Single substitutions in a minibinder against a DUF2622 domain-containing protein

The target is a DUF2622 domain-containing protein from Morganellaceae.

Target sequence: MANYLVRVEIYDASYKEYDELHERMLRLGFYRRITSSDGKNHNLPDGTYFGTSDWEKTTILSRVMNASKPLSKREPAVFVGVLADWAASLYQSN

Starting binder: SKEEAKKLKGFIDQVGANENAAPKMTKKQADKAIADQKKAADKLKKKFPKKAKEVSDLYNFMVFEVDYEVAKQ

Computed backbone of the complex, before any changes:
Amino acid sequence: MANYLVRVEIYDASYKEYDELHERMLRLGFYRRITSSDGKNHNLPDGTYFGTSDWEKTTILSRVMNASKPLSKREPAVFVGVLADWAASLYQSN
Amino acid sequence: SKEEAKKLKGFIDQVGANENAAPKMTKKQADKAIADQKKAADKLKKKFPKKAKEVSDLYNFMVFEVDYEVAKQ
């Protein structure tokens, strides 16, 4: 099990496609927020998702590509990184 | 191995294709896609037993997504 940061960019999309992307990412276990060690939630930048998963990074990549592809006018850009540690300046979620 | 990784990727891609097609499937089409994918999952788990959990989890996720999309219609 590892922590993952996933960056997704879809192209020529409306707010409807972005809302659907967020829902699809959530169903895959990836959230638009990240929780710090003190338990507070922080909003990630647009197109950035966090999740904890047993899947290998290449499996996560393929699943996210498959989920995002129908929402984009051209090939989505997807980056998957194992998140060992992090530092951030982010707005806290309410 | 290279063959294992290639076969697993092919399986994941077919799972994705079924999920993407699901909003326009009839119930009959969905049941066939699920049955076909189960046969593929069982074959892959038999050939690569150390991947059996991953393959089962992918299959079960797909069944849930396909059933959800068909029911939502």

All structures and effects on binding described here come from computational prediction, not from laboratory measurement.

The first trial, G16R, gives weaker predicted binding than the starting design. Gly16, in the binder's first helix, only grazes target Asn66. The variant has no reliable pose, so any explanation is tentative, but a long, positive side chain may be hard to accommodate near target Arg63.

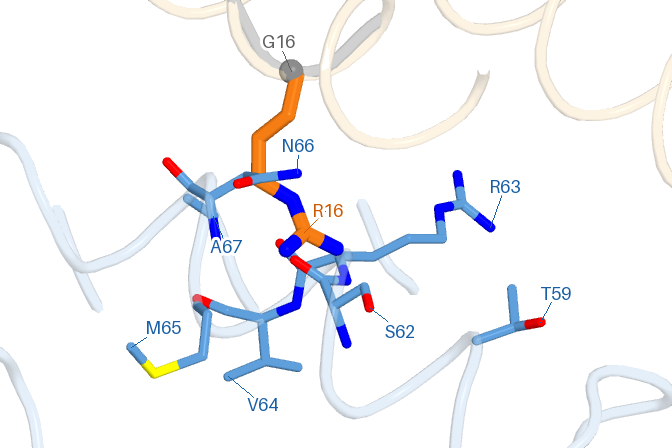
G16R laid onto the starting design's pose, with the old side chain in gray, the new one in orange and target residues, including Ser62, Arg63 and Asn66, in blue. Here and below, any dashes link polar atoms that lie close in one sampled model; the description keeps to bonds found in a majority of the models.

With D13L, predicted binding is essentially unchanged, and Asp13 is kept. This first-helix aspartate lightly touches target Ser62 and Asn66, while leucine just reaches target Lys69. Binder Asn20 and Glu54 each lose a hydrogen bond, and binder Phe61 gains contact with target Trp55. Position 13 appears peripheral.

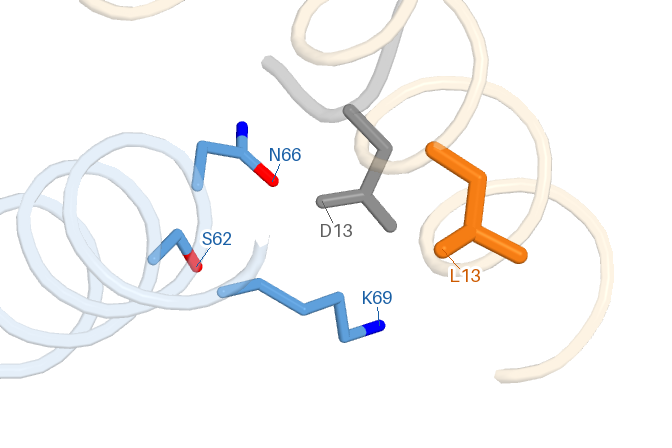
D13L with target Ser62, Asn66 and Lys69.

E65K makes predicted binding weaker and is dropped. Glu65, in the binder's third helix, lies against target Arg27 and forms a salt bridge with it. The lysine variant cannot be placed with confidence, although replacing attraction with repulsion is a plausible cause.

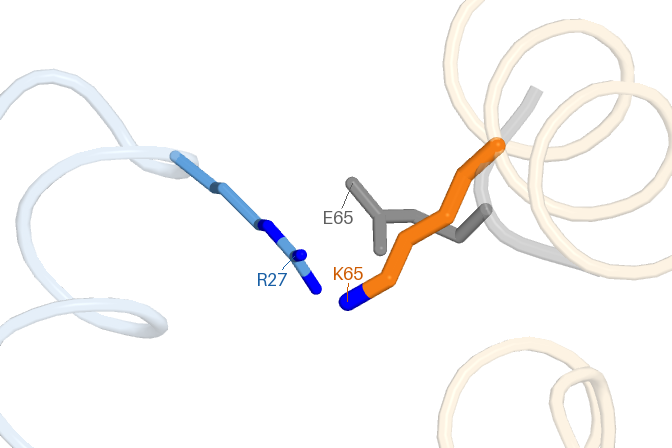
E65K with target Arg27.

Predicted binding is stronger with Y68R, which becomes the working design. Tyr68, one turn further along the third helix, rests on target Arg27, and arginine keeps that packing while bringing a like charge close. These contacts do not explain the gain, though the nearby target Glu23 may favor a positive side chain.

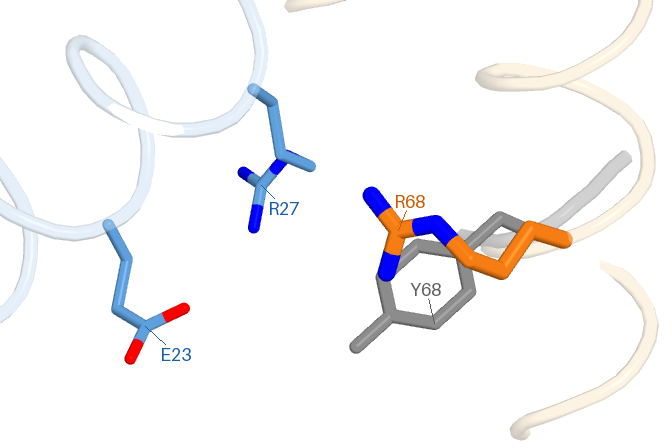
Y68R with target Glu23 and Arg27.

Adding G16N makes predicted binding much stronger, and it is carried forward. Where glycine only brushes target Arg63 and Asn66, asparagine hydrogen-bonds to Ser62 and Arg63 and packs against Asn66. Binder Lys51 and Lys53 also gain salt bridges to target Glu56 and Asp54, respectively, although binder Ile12 and Asp13 lose contacts. A compact, neutral amide seems to suit this polar surface in a way that arginine does not.

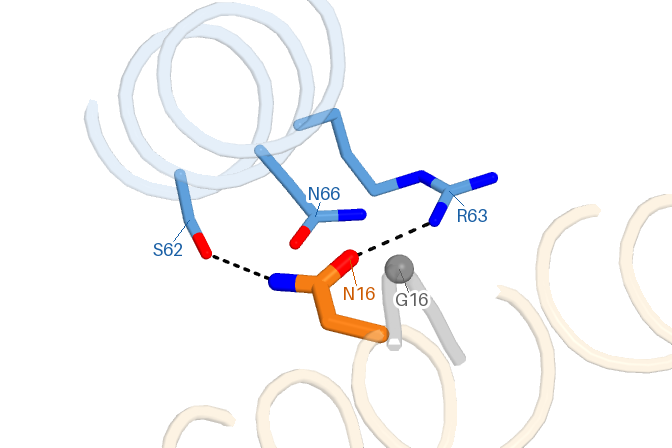
G16N with target Ser62, Arg63 and Asn66.

E65W leads to much weaker predicted binding and is set aside. Tryptophan gives up the salt bridge to target Arg27 and leans on target Arg24 instead, while binder Glu54 loses its hydrogen bond to the backbone of target Glu56. As with lysine, the result suggests that this arginine-rich patch prefers an acid.

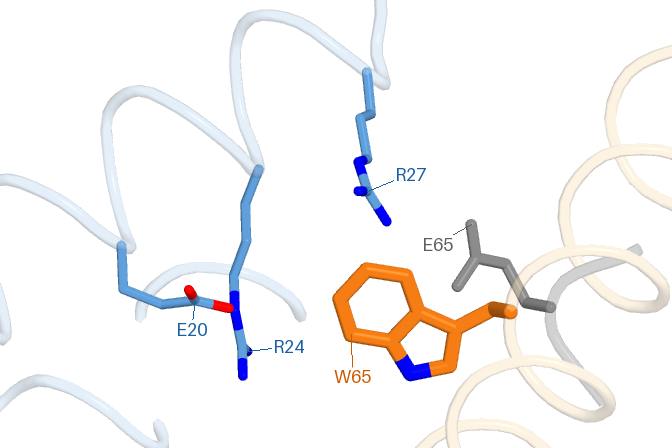
E65W with target Glu20, Arg24 and Arg27.

For I12Y, predicted binding is much weaker, so the isoleucine stays. Ile12 packs from the first helix onto target Thr59. The tyrosine variant yields no trustworthy pose; its larger ring may simply not fit against the target helix.

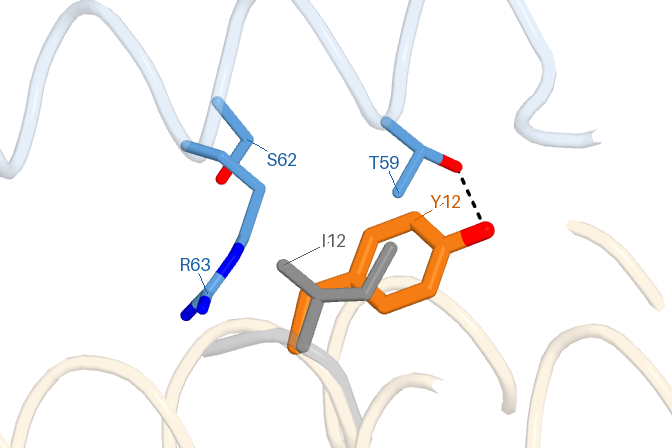
I12Y with target Thr59, Ser62 and Arg63.

D57L gives much weaker predicted binding and is not retained. Asp57, in the third helix, makes only slight contact with target Trp55, whereas leucine packs against target Asp54. A hydrophobic group may be a poor neighbor for that carboxylate, but the contacts do not account for so large a loss.

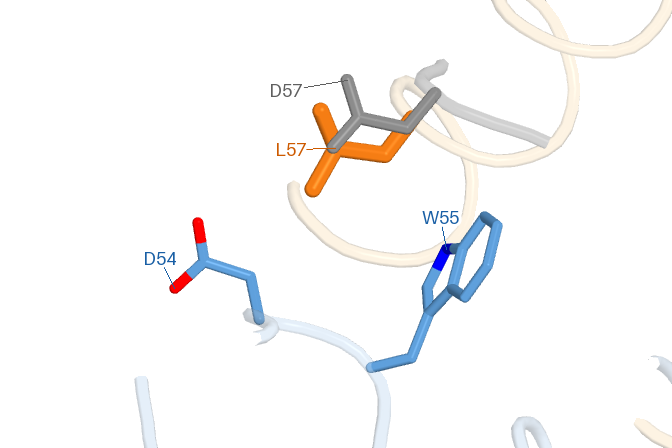
D57L with target Asp54 and Trp55.

Under E54K, predicted binding becomes much weaker, and the substitution is discarded. Binder Glu54, in the third helix, packs on target Trp55 and Thr59 and hydrogen-bonds to Thr59 and the backbone of Glu56, despite lying near the negative Glu56 side chain. The lysine variant's pose is uncertain, but reversing the charge evidently does not help, perhaps because lysine cannot accept hydrogen bonds and adds to the positive charge of binder Lys51 and Lys53.

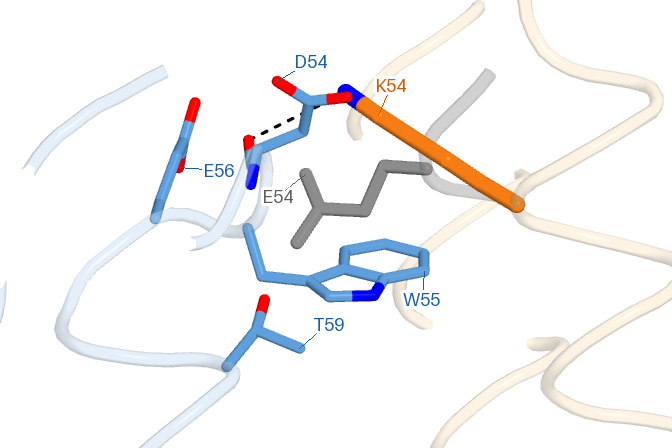
E54K with target Asp54, Trp55, Glu56 and Thr59.

E54Q makes predicted binding stronger and joins the working design. Glutamine preserves the glutamate's packing and hydrogen bonds, and adds both packing and a hydrogen bond with target Glu56. The likely benefit is that it removes charge repulsion while keeping nearly the same shape.

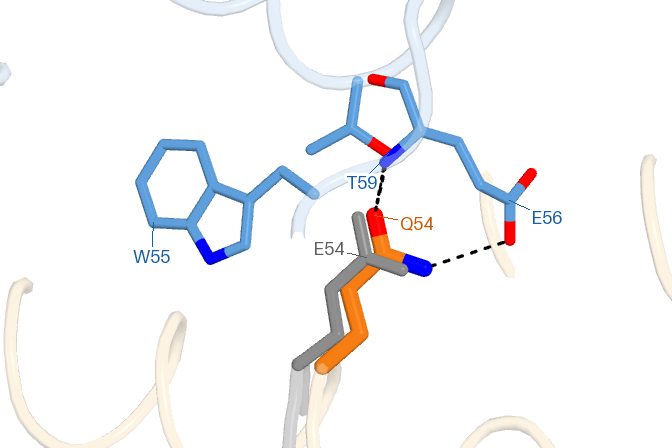
E54Q with target Trp55, Glu56 and Thr59.

Predicted binding is much weaker with V15D, so Val15 remains. Both valine and aspartate at this first-helix position only skim target Arg63, and no salt bridge forms. Binder Gln54 also loses its contacts with target Glu56. A charge in place of a small hydrophobic group may disturb how the helix sits, though the local contacts leave the cause open.

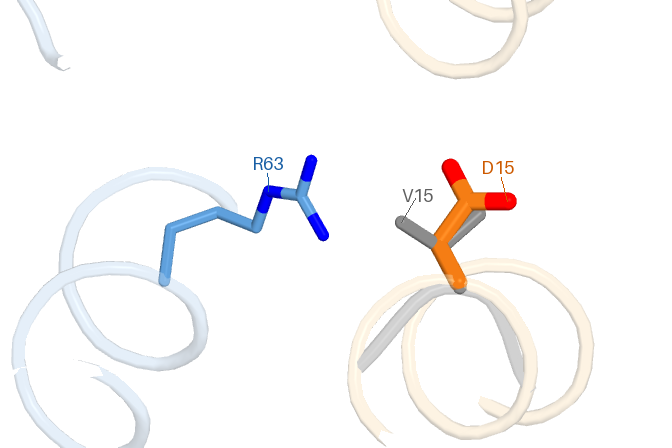
V15D with target Arg63.

E65W, now applied to the design carrying Gln54, gives much weaker predicted binding and is again dropped. Here binder Glu65 has only marginal contact with target Arg27, so a broken salt bridge cannot be the whole explanation. Tryptophan once more settles on target Arg24. Binder Asn16 gains a backbone hydrogen bond to target Asn66, but binder Gln54 loses its hydrogen bonds to target Glu56 and Thr59, suggesting that the bulky ring shifts the third helix.

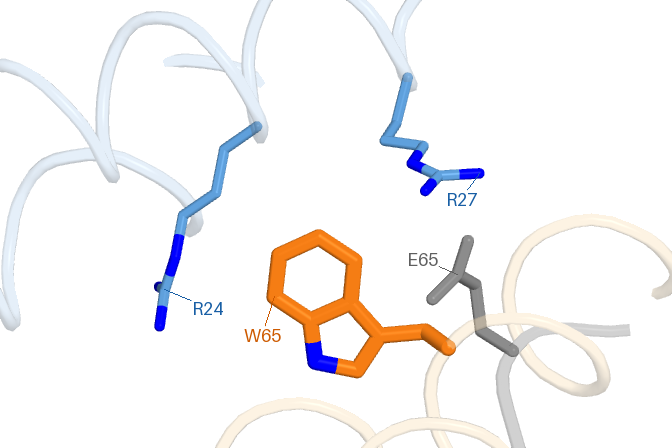
E65W with target Arg24 and Arg27.

With F61N, predicted binding is stronger, and the working design takes on Asn61. Phe61, midway along the third helix, packs against target Arg27, Leu28 and Arg63. Asparagine instead hydrogen-bonds to Arg63 and the backbone of Arg27. Binder Val15 and Phe64 gain packing on target Arg63 and Arg27, respectively, while binder Gln54 loses its hold on target Glu56. The smaller residue probably satisfies polar groups that the ring only covers, and may let its neighbors approach more closely.

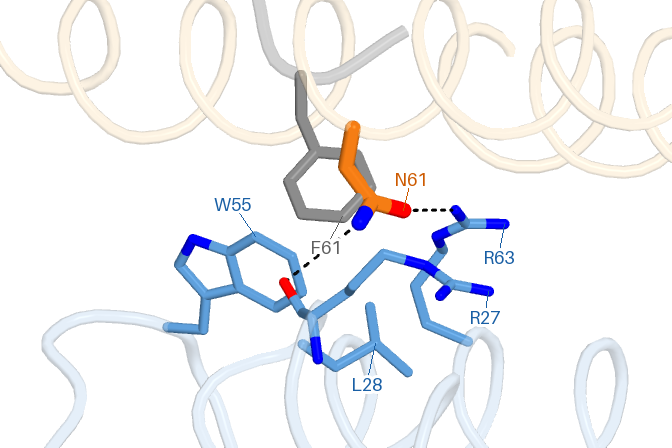
F61N with target Arg27, Leu28, Trp55 and Arg63.

Q54M leaves predicted binding about the same, and Gln54 is retained. Glutamine now packs on target Trp55 and hydrogen-bonds to Thr59; methionine packs on both. Binder Lys53 loses its salt bridge to target Asp54, and binder Leu58 its contact with Thr59. The hydrogen bond thus seems dispensable if a flexible, neutral side chain fills the space.

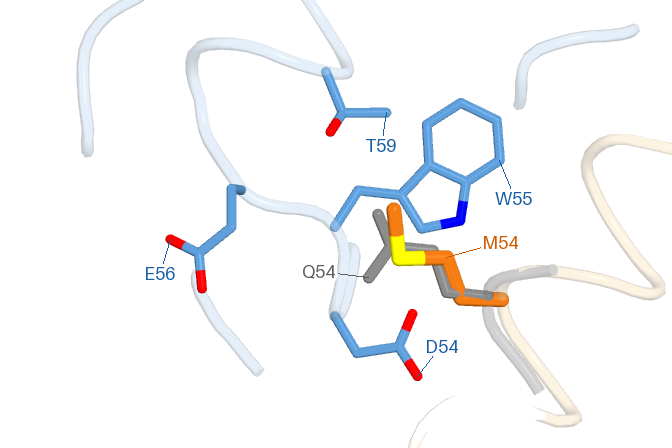
Q54M with target Asp54, Trp55, Glu56 and Thr59.

E69K results in weaker predicted binding and is not kept. Glu69, near the end of the third helix, forms a salt bridge with target Arg24, although it also lies close to target Glu20. Lysine finds no stable partner, and binder Arg68 loses its salt bridge to Glu20. Binder Gln54 regains hydrogen bonds to target Glu56, apparently without making up the loss. Pairing with Arg24 seems to matter more than avoiding Glu20.

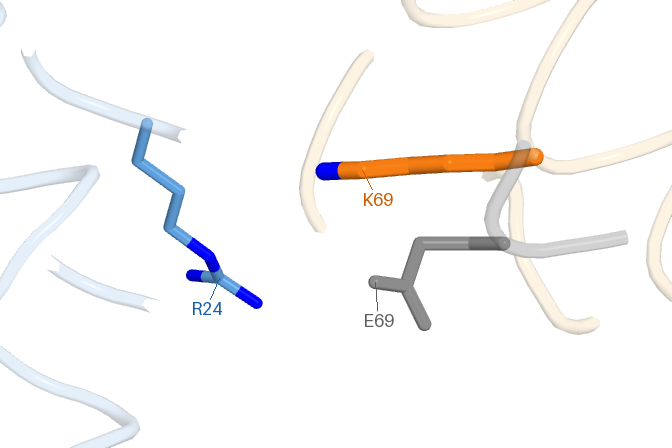
E69K with target Arg24.

Predicted binding is weaker with Q54H, so glutamine stays. Histidine still packs on target Trp55 but lacks the hydrogen bond to Thr59, and binder Leu58 also loses contact with Thr59. Unlike methionine, the rigid ring offers no packing on Thr59 in exchange, which may explain the difference.

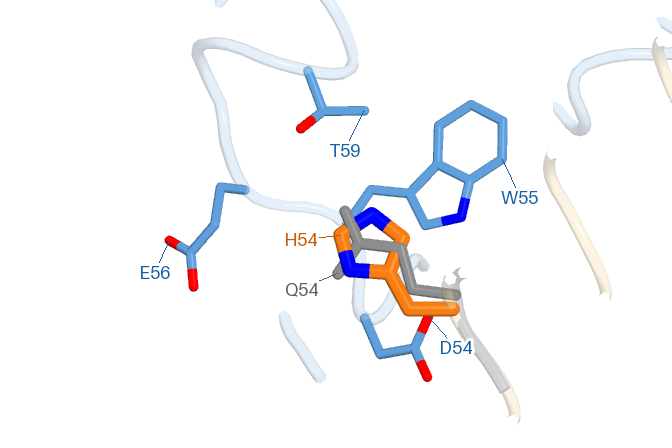
Q54H with target Asp54, Trp55, Glu56 and Thr59.

The best design overall carries G16N+E54Q+F61N+Y68R. Its predicted binding is much stronger than that of the starting design, and its interface is modelled with confidence.

Final binder: SKEEAKKLKGFIDQVNANENAAPKMTKKQADKAIADQKKAADKLKKKFPKKAKQVSDLYNNMVFEVDREVAKQ

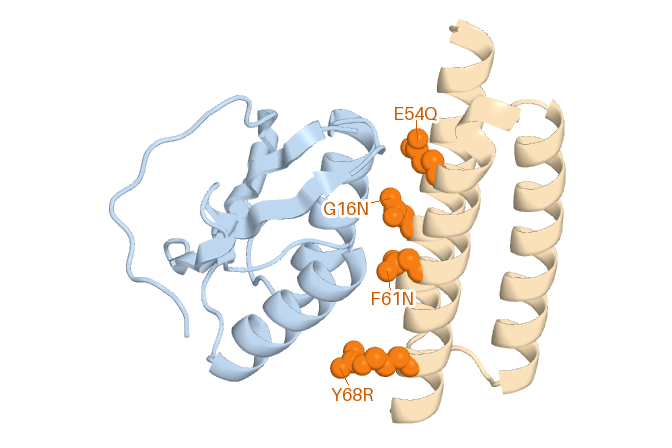
The final complex, with the target in pale blue, the binder in pale orange and the side chains that differ from the start as orange spheres.

For this target, the predictions favor compact, neutral hydrogen-bonding groups at the center of the interface. Binder Asn16 and Asn61 both engage target Arg63, with Asn16 also reaching target Ser62 and Asn66, and binder Glu19 and Asn20 add polar contacts to Arg63 and Asn66. Aliphatic binder residues Ile12, Val15 and Leu58 supply packing across target Trp55, Thr59 and Arg63. Binder position 54 does best with a flexible, uncharged side chain, glutamine or methionine, that touches both Trp55 and Thr59.

Around this center, the predictions favor complementary charges. Binder Glu65 and Glu69 pair with target Arg27 and Arg24, binder Arg68 with target Glu20 and Glu23, and binder Lys51 and Lys53 with target Glu56 and Asp54. On the binder, they disfavor bulky aromatics at positions 12 and 65, arginine at 16, aspartate at 15, leucine at 57, a charge or histidine at 54, and lysine in place of the acids at 65 and 69.